# An antibody Fv against a Rieske iron-sulfur subunit

A histidine at the end of a Cys-Pro-Cys-His motif marks this site on the cytochrome bc1 complex Rieske iron-sulfur subunit from Streptosporangiaceae. In Rieske proteins, this loop helps hold the iron-sulfur cluster.

Target sequence: MLTRRALITRVGAAGAGSVVFLWPSAAEAESEAAGPVLASTKGIPVGGGKIVKGKYVITQPKKGLYKCFSAKCTHQGCTVASVSGGAINCPCHGSKFSATTGRVLNGPAKRPLAQKRIKVAKGKIRLA

Starting Fv: VH: EVKLVESGGGLVKPGGSLKLSCTASGIDLDDKIMSWVRQIPEKRLEWVASIITEELTSYPDSVKGRFTISRDNVRNILYLQMSSLRSEDTALYYCARLFTEAYWGQGTLVTVSS VL: DIVMTQAAFSNPVTLGTSASISCRSTKSLQDAKGYYSLYWYLQKPGQSPQLLIYQATNRASGVPDRFSSSGSGTDFTLRISRVEAEDVGVYYCAQDLQYPLTFGGGTKLEIK

A model of the two together, with the target as the first chain:
């Protein structure tokens, strides 16, 4: 049985008849509701990155490989400011994180940046 | 207490090779940016290598292709393999973490002379 | 490459007075968020370098407050108030805005 939310949002009444609903799985529904474009791949140099809306940092550690992390430094919540030399740099106390994995390369931070799933298609990078 | 202890320096002829070691204690080298910096006595410091991740290293043009930084995370040792050595490579070589968690070893002297 | 330039010697100072050491870069060290990728190190005689200042203005842990740093863009100054005998050594600026990482040539602090 599908969730109450799916049936409610469809009609405002439970109509079982038109529920030949082509229900995507929860993962497929979430995938189609994936967020807006975060950035163009053109805006992300190889070995560099871009901070988006103060919330995400997108990196290209190797040509054609894109990664996305929370921009919130795990030390005291500062926003990371740059990507260089394979590292995501937090300016407040000098923490550095891997542009590939988000793991701490230089403290005082002790926990990695949260990685965010993305899709890259036709030169656009979206939250997945 | 963090300690970095370099070894493997010495006298070598031009064109020769040396492998420097840096034994770390009080810090686990795994996943840490580590660097080699050299200093000619009474002269400037020159960065010569960093290992940023196991898959990512960086070098200035002056040593690129001749020097290789690597590490053994099990033994907690950082290495600098130097080849095709030249007289201008004569220097005291420091193992270091730079930036805000900075620690430097005492250095190991490399002399390249005929 | 970003070239970092320092004079080789400071003006000699009397103990207890102030000293200033300048550093200039060939490129602005300001990142997109307005922070500066500039560091100051001190190498005392016979010792390895030690960090004094990070991000152009922040003292490293354990560094006395008589050390301060200012500047912007391409021009930076380390100031030492009330110079003590233990401050003797060579002061290096360095940048990590981009690779290759580069150091200034060092400025030797001289006491009269």
């Amino acid at each position: 049985m599908l969730t109450r939310r799916a049936l409610i949002t469809r009609v405002g009444a439970a109509g079982a008849g038109s529920v030949v609903f082509l229900w995507p799985s929860a993962a497929e529904a979430e995938s189609e509701a994936a967020g807006p474009v975060l950035a163009s791949t053109k805006g992300i140099p190889v070995g560099g990155g871009k901070i988006v809306k103060g919330k995400y940092v997108i990196t290209q550690p190797k040509k054609g490989l894109y990664k996305c992390f929370s921009a919130k430094c795990t030390h005291q919540g500062c926003t990371v400011a740059s990507v260089s030399g394979g590292a995501i740099n937090c300016p407040c106390h000098g923490s550095k994180f891997s542009a590939t994995t988000g793991r701490v390369l230089n403290g005082p931070a002790k926990r990695p940046l949260a990685q965010k799933r993305i899709k890259v298609a036709k030169g656009k990078i979206r939250l997945a | 207490e963090v300690k970095l202890v370099e070894s493997g320096g010495g006298l070598v002829k031009p064109g020769g090779s040396l492998k420097l070691s840096c034994t770390a204690s009080g810090i686990d080298l795994d996943d840490k940016i580590m660097s080699w910096v050299r200093q000619i006595p009474e002269k400037r410091l020159e960065w010569v290598a960093s290992i940023i991740t196991e898959e990512l290293t960086s070098y200035p043009d002056s040593v690129k292709g001749r020097f290789t930084i690597s590490r053994d995370n099990v033994r907690n040792i950082l290495y600098l393999q130097m080849s095709s050595l030249r007289s201008e490579d004569t220097a005291l070589y420091y193992c270091a973490r730079l930036f805000t968690e900075a620690y430097w070893g005492q250095g190991t002297l490399v002399t390249v002379s005929s | 490459d970003i070239v970092m330039t320092q004079a080789a010697f400071s003006n000699p100072v009397t103990l207890g007075t102030s000293a200033s050491i300048s550093c200039r870069s060939t490129k602005s060290l300001q990142d997109a968020k307005g922070y500066y990728s500039l560091y100051w190190y001190l190498q005392k005689p016979g010792q390895s370098p030690q960090l004094l200042i990070y991000q152009a203005t922040n003292r490293a842990s354990g560094v006395p407050d008589r050390f301060s740093s200012s500047g912007s863009g391409t021009d930076f100054t380390l100031r030492i108030s009330r110079v003590e005998a233990e401050d003797v050594g060579v002061y290096y600026c360095a940048q990590d805005l981009q690779y290759p990482l580069t150091f200034g040539g060092g400025t030797k602090l001289e006491i009269k």

All structures and outcomes here are computed, and no affinity is measured. Binder residues carry VH or VL and are numbered sequentially along each chain, while residues without a prefix, such as that histidine, H93, belong to the target. Each design is compared with the parent sequence, the best one up to that point.

## The VH loops over N106 and G86

The first replacement is VH T100Y, in CDR-H3, where the threonine rests on G94 and hydrogen-bonds to N106. The model expects binding to rise sharply, and this becomes the parent sequence. The tyrosine lies against G107 and P108, while VH E101 loses its hold on G107. Nearby, VH F99 reaches N106, VL Y35 reaches C92, and VL Q55 bonds to the P91 backbone. Exposed glycine and proline offer a shallow surface that probably suits a broad aromatic ring.

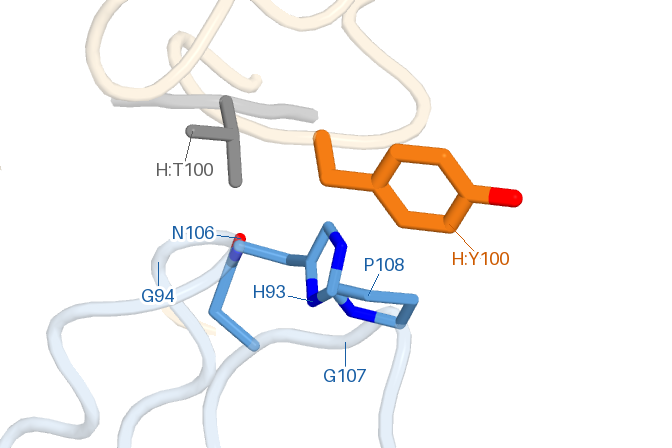
VH T100Y near G94, N106, G107 and P108, with the old side chain gray, the new one orange and target residues blue. The close-ups each come from a single predicted structure, whose polar contacts are dashed; the description keeps to bonds found in a majority of the models.

VH L56W replaces a CDR-H2 leucine that touches only G86. The result is probably a better binder, and it is carried forward. The tryptophan spreads across G47, G85 and G86, and VH T53 meets L105, although VL Y99 leaves G85. Glycines leave their backbone accessible, and the flat indole likely covers it better than leucine can.

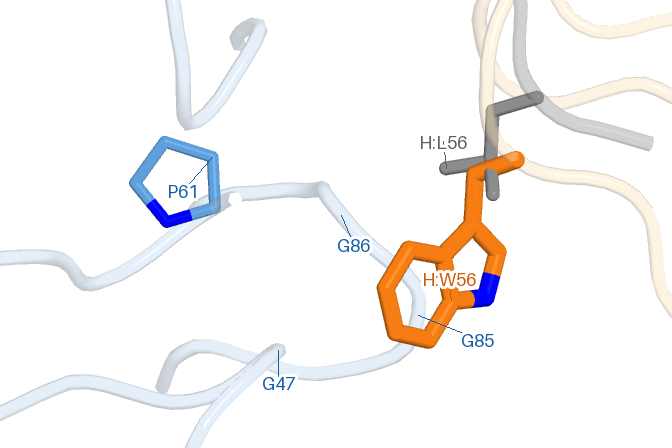
VH L56W beside G47, P61, G85 and G86.

VH D31Y/Y100H changes both the CDR-H1 aspartate that forms a salt bridge with R103 and the ring on G107 and P108. The pair yields a much looser predicted binder and is dropped. VH Y31 touches R103 without the charge pairing, and VH H100 keeps the tyrosine's partners. At P91, VL D31 gains contact and VL Q55 stops packing. The lost salt bridge and the smaller, more polar ring are both plausible costs, but this design cannot separate them.

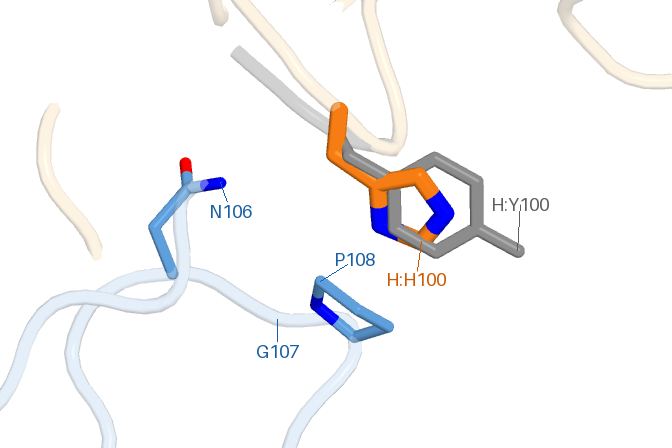
VH Y100H with N106, G107 and P108.

VH Y100R changes only the tyrosine covering G107 and P108. The model expects binding to fall steeply, and the parent sequence stays. No reliable pose emerges, so there are no new contacts to read. A flexible, charged chain is presumably a poor substitute for a ring on this uncharged patch.

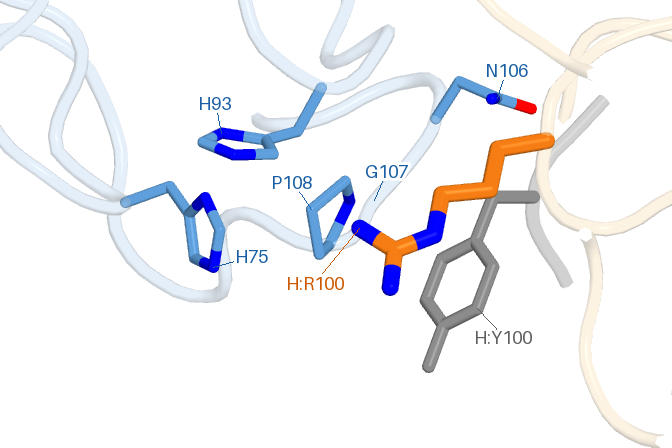
VH Y100R near H93, N106, G107 and P108.

## Around R103, K96 and the glycine patch

VH D31E lengthens the acid paired with R103 by a methylene. This is probably a neutral change for binding, and it is not adopted. The glutamate keeps the salt bridge and also lies against R103, so the extra contact seems to add little.

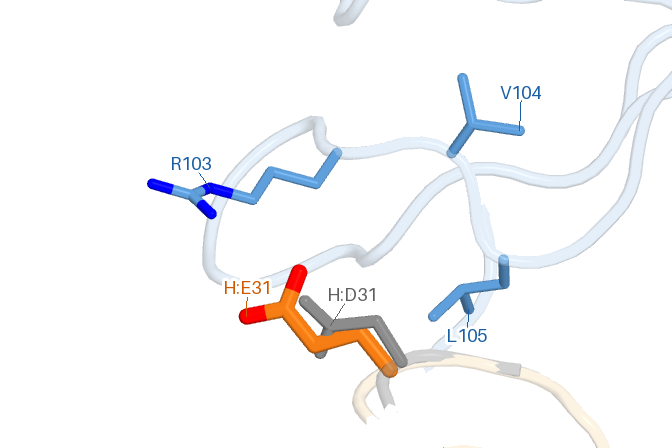
VH D31E beside R103, V104 and L105.

VH D31E/F99Y combines that replacement of the R103 partner with a change to the CDR-H3 phenylalanine lying on K96 and N106. Together they yield a tighter predicted binder, and both enter the parent sequence. VH E31 behaves as before, and VH Y99 keeps the phenylalanine's partners. Since VH D31E alone is neutral, the tyrosine likely supplies the gain. Its hydroxyl may suit these polar neighbours, though no new hydrogen bond from it explains the result.

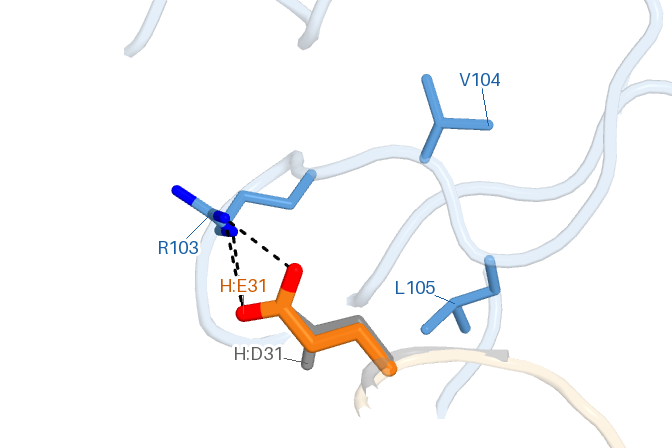
VH D31E with R103, V104 and L105.

VH W56L/Y99F reverts the ring on K96 and N106 along with the tryptophan, which in this parent sequence covers G47, G85 and G86 and bonds to the G85 backbone. The model expects a large fall in binding, so neither reversion is kept. The leucine reaches only G86, and VL Y99 returns to G85. VH F99 keeps the same neighbours, but VH R97 loses its bond to the L105 backbone. Both reversions may contribute.

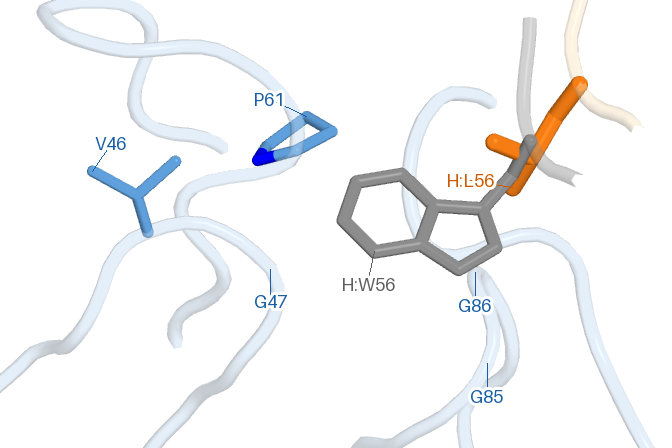
VH W56L among V46, G47, P61, G85 and G86.

## From the T79 edge to the VH contacts

VL K33N replaces a CDR-L1 lysine that only grazes T79. It is probably a worse binder and is set aside. The asparagine bonds to the T79 backbone and touches A81 and P91, so the contacts do not explain the decline.

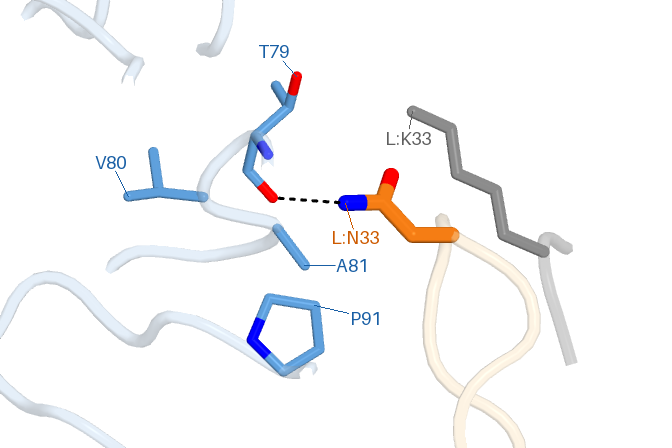
VL K33N near T79, V80, A81 and P91.

VH W56L/Y100T removes the tryptophan on the glycine patch and the tyrosine on G107 and P108, whose backbone here also bonds to N106. This yields a far looser predicted binder, and the parent sequence stands. The model cannot place the Fv with confidence. Losing both rings probably strips too much of the contact surface, though their shares are unresolved.

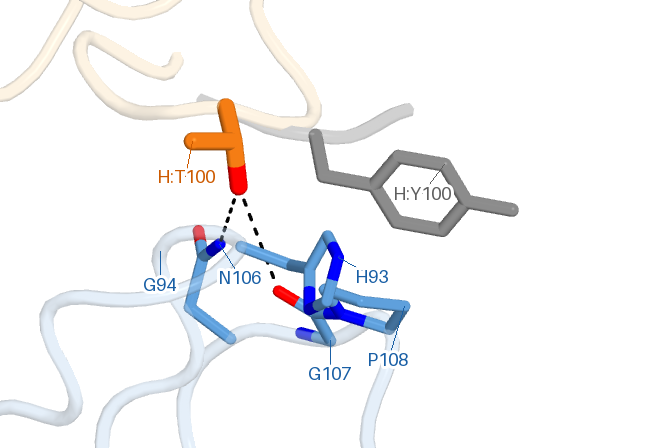
VH Y100T near H93, G94, N106, G107 and P108.

VH W56L alone tests the indole on G47, G85 and G86. The model expects binding to fall, and the tryptophan is retained. Contact again shrinks to G86, the bond to G85 disappears, and VH T53 leaves L105, which supports the value of broad coverage here. The drop is smaller than with VH W56L/Y99F, suggesting that the tyrosine at VH 99 matters too.

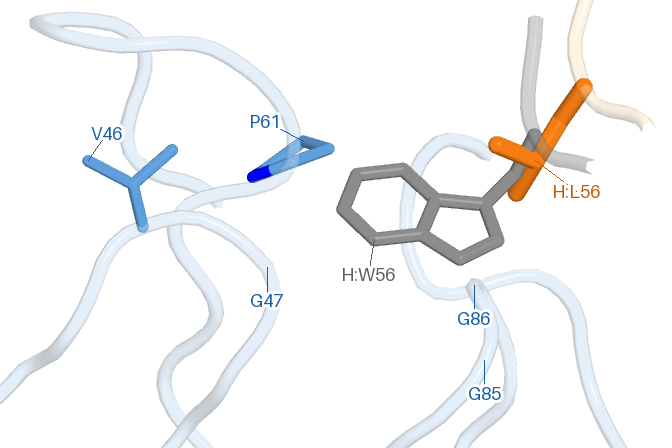
VH W56L beside V46, G47, P61, G85 and G86.

VH Y100G removes the side chain from the residue that meets N106, G107 and P108. The design is probably a much worse binder and is discarded. It has no dependable pose. Glycine could in principle still make the backbone bond to N106, so the loss likely reflects the missing ring and perhaps a floppier loop.

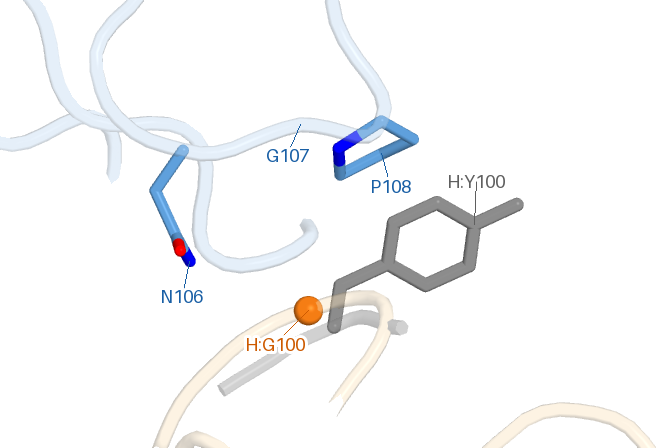
VH Y100G with N106, G107 and P108.

VH R97Y/Y100S changes that same tyrosine and the CDR-H3 arginine that bonds to N106 and the L105 backbone. The combination yields a much looser predicted binder and is not kept. Again the pose is uncertain. Serine cannot cover G107 and P108 as a ring does, which could be enough to explain the loss, so the effect of VH R97Y itself is unknown.

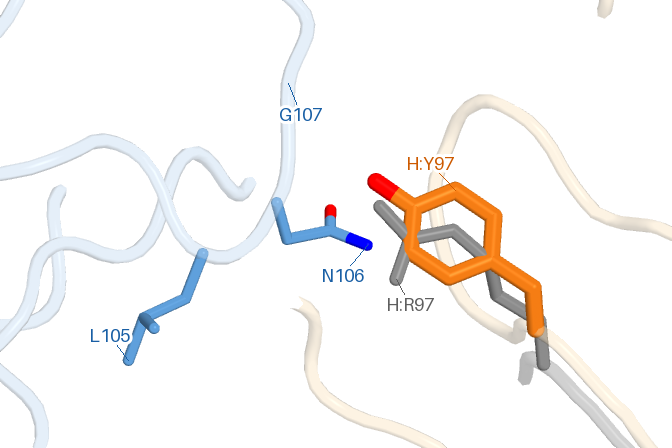
VH R97Y beside L105, N106 and G107.

## The surfaces at P91 and L105

VL Y35M replaces the CDR-L1 tyrosine resting on P91 and C92. The model expects binding to fall, and the tyrosine stays. Methionine touches the same residues, and VL K33 gains A81 and P91. The contacts offer no clear cause, but a rigid ring may fit against proline better than a flexible chain.

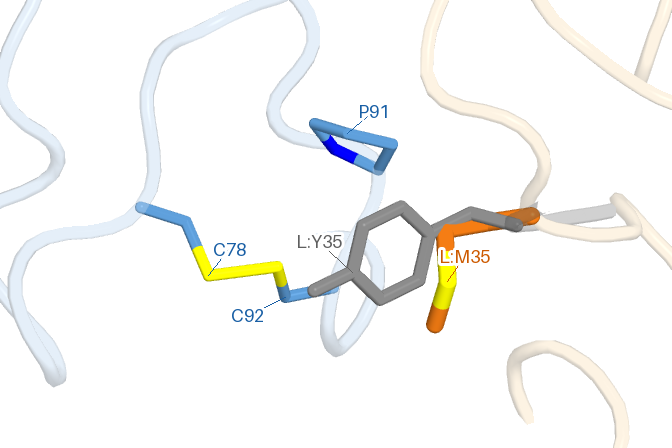
VL Y35M against C78, P91 and C92.

VH I33M alters a CDR-H1 isoleucine that touches K96 and L105 and shares a backbone-to-backbone hydrogen bond with L105. It is probably a far worse binder and is dropped. Methionine keeps both neighbours but loses that bond, while VH R97 loses its bond to N106 and VH T53 leaves L105. New contacts from VH I52 to G86 and L105, and a salt bridge from VH E55 to K62, do not compensate. The branched isoleucine may hold the backbone in position for pairing.

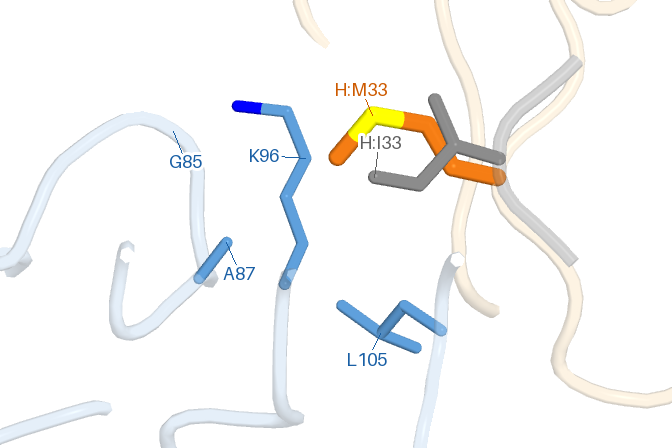
VH I33M near G85, A87, K96 and L105.

VH I52S shrinks a CDR-H2 isoleucine that lightly brushes G85, G86, A87 and L105. It yields a looser predicted binder, leaving the parent sequence unchanged. Serine bonds to the G85 backbone, VH E55 pairs with K62, and VL Y99 touches S84 and G85. However, the backbone bond between VH I33 and L105 disappears, as does the VH T53 contact. The isoleucine's bulk probably supports its neighbours despite its slight direct contact.

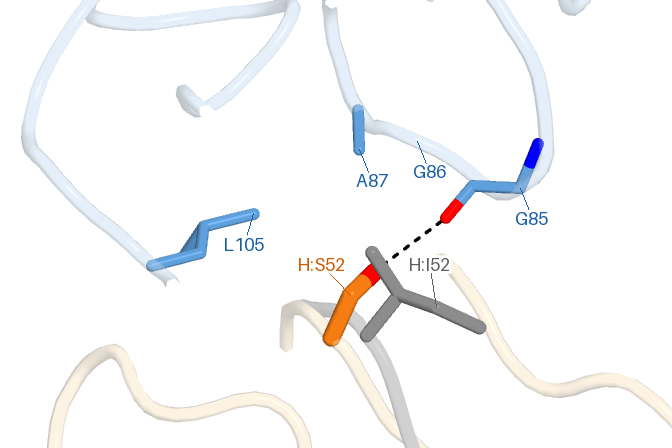
VH I52S among G85, G86, A87 and L105.

## What the site favors

The best design overall is VH D31E/L56W/F99Y/T100Y. It has a confidently modelled interface and is predicted to bind far better than the starting Fv.

Its sequence: VH: EVKLVESGGGLVKPGGSLKLSCTASGIDLDEKIMSWVRQIPEKRLEWVASIITEEWTSYPDSVKGRFTISRDNVRNILYLQMSSLRSEDTALYYCARLYYEAYWGQGTLVTVSS VL: DIVMTQAAFSNPVTLGTSASISCRSTKSLQDAKGYYSLYWYLQKPGQSPQLLIYQATNRASGVPDRFSSSGSGTDFTLRISRVEAEDVGVYYCAQDLQYPLTFGGGTKLEIK

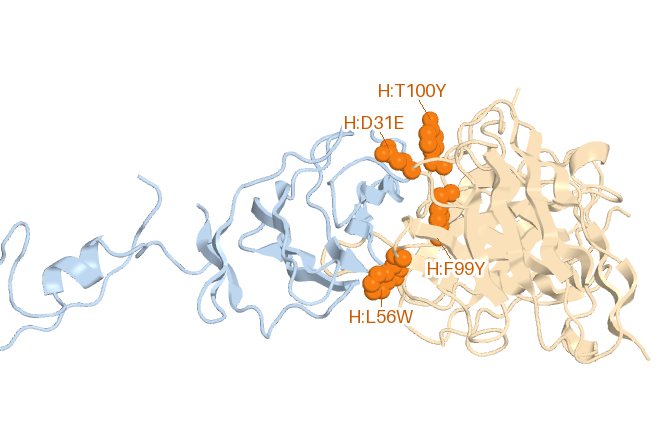
The whole final complex, with the target pale blue, the binder pale orange and side chains that differ from the start as orange spheres.

The predictions favor aromatic rings on this target's glycine- and proline-rich loops: tyrosine at VH 100 over G107 and P108, tryptophan at VH 56 over G47, G85 and G86, and tyrosine at VL 35 on P91 and C92. Tyrosine also appears preferable to phenylalanine at VH 99, beside K96 and N106.

Around L105, they favor isoleucine at VH 33 and VH 52, which seems to preserve the backbone pairing. Either acid at VH 31 serves R103. VH R97 at L105 and N106, VL D96 at K96, and VL Y54 and VL Q55 near H93 complete the modelled interface, though none is tested alone.

The predictions disfavor small or charged residues at VH 100, leucine at VH 56, and methionine at VH 33 or VL 35. They also caution against chasing extra polar contacts, since asparagine at VL 33 and serine at VH 52 each add a hydrogen bond while lowering predicted binding.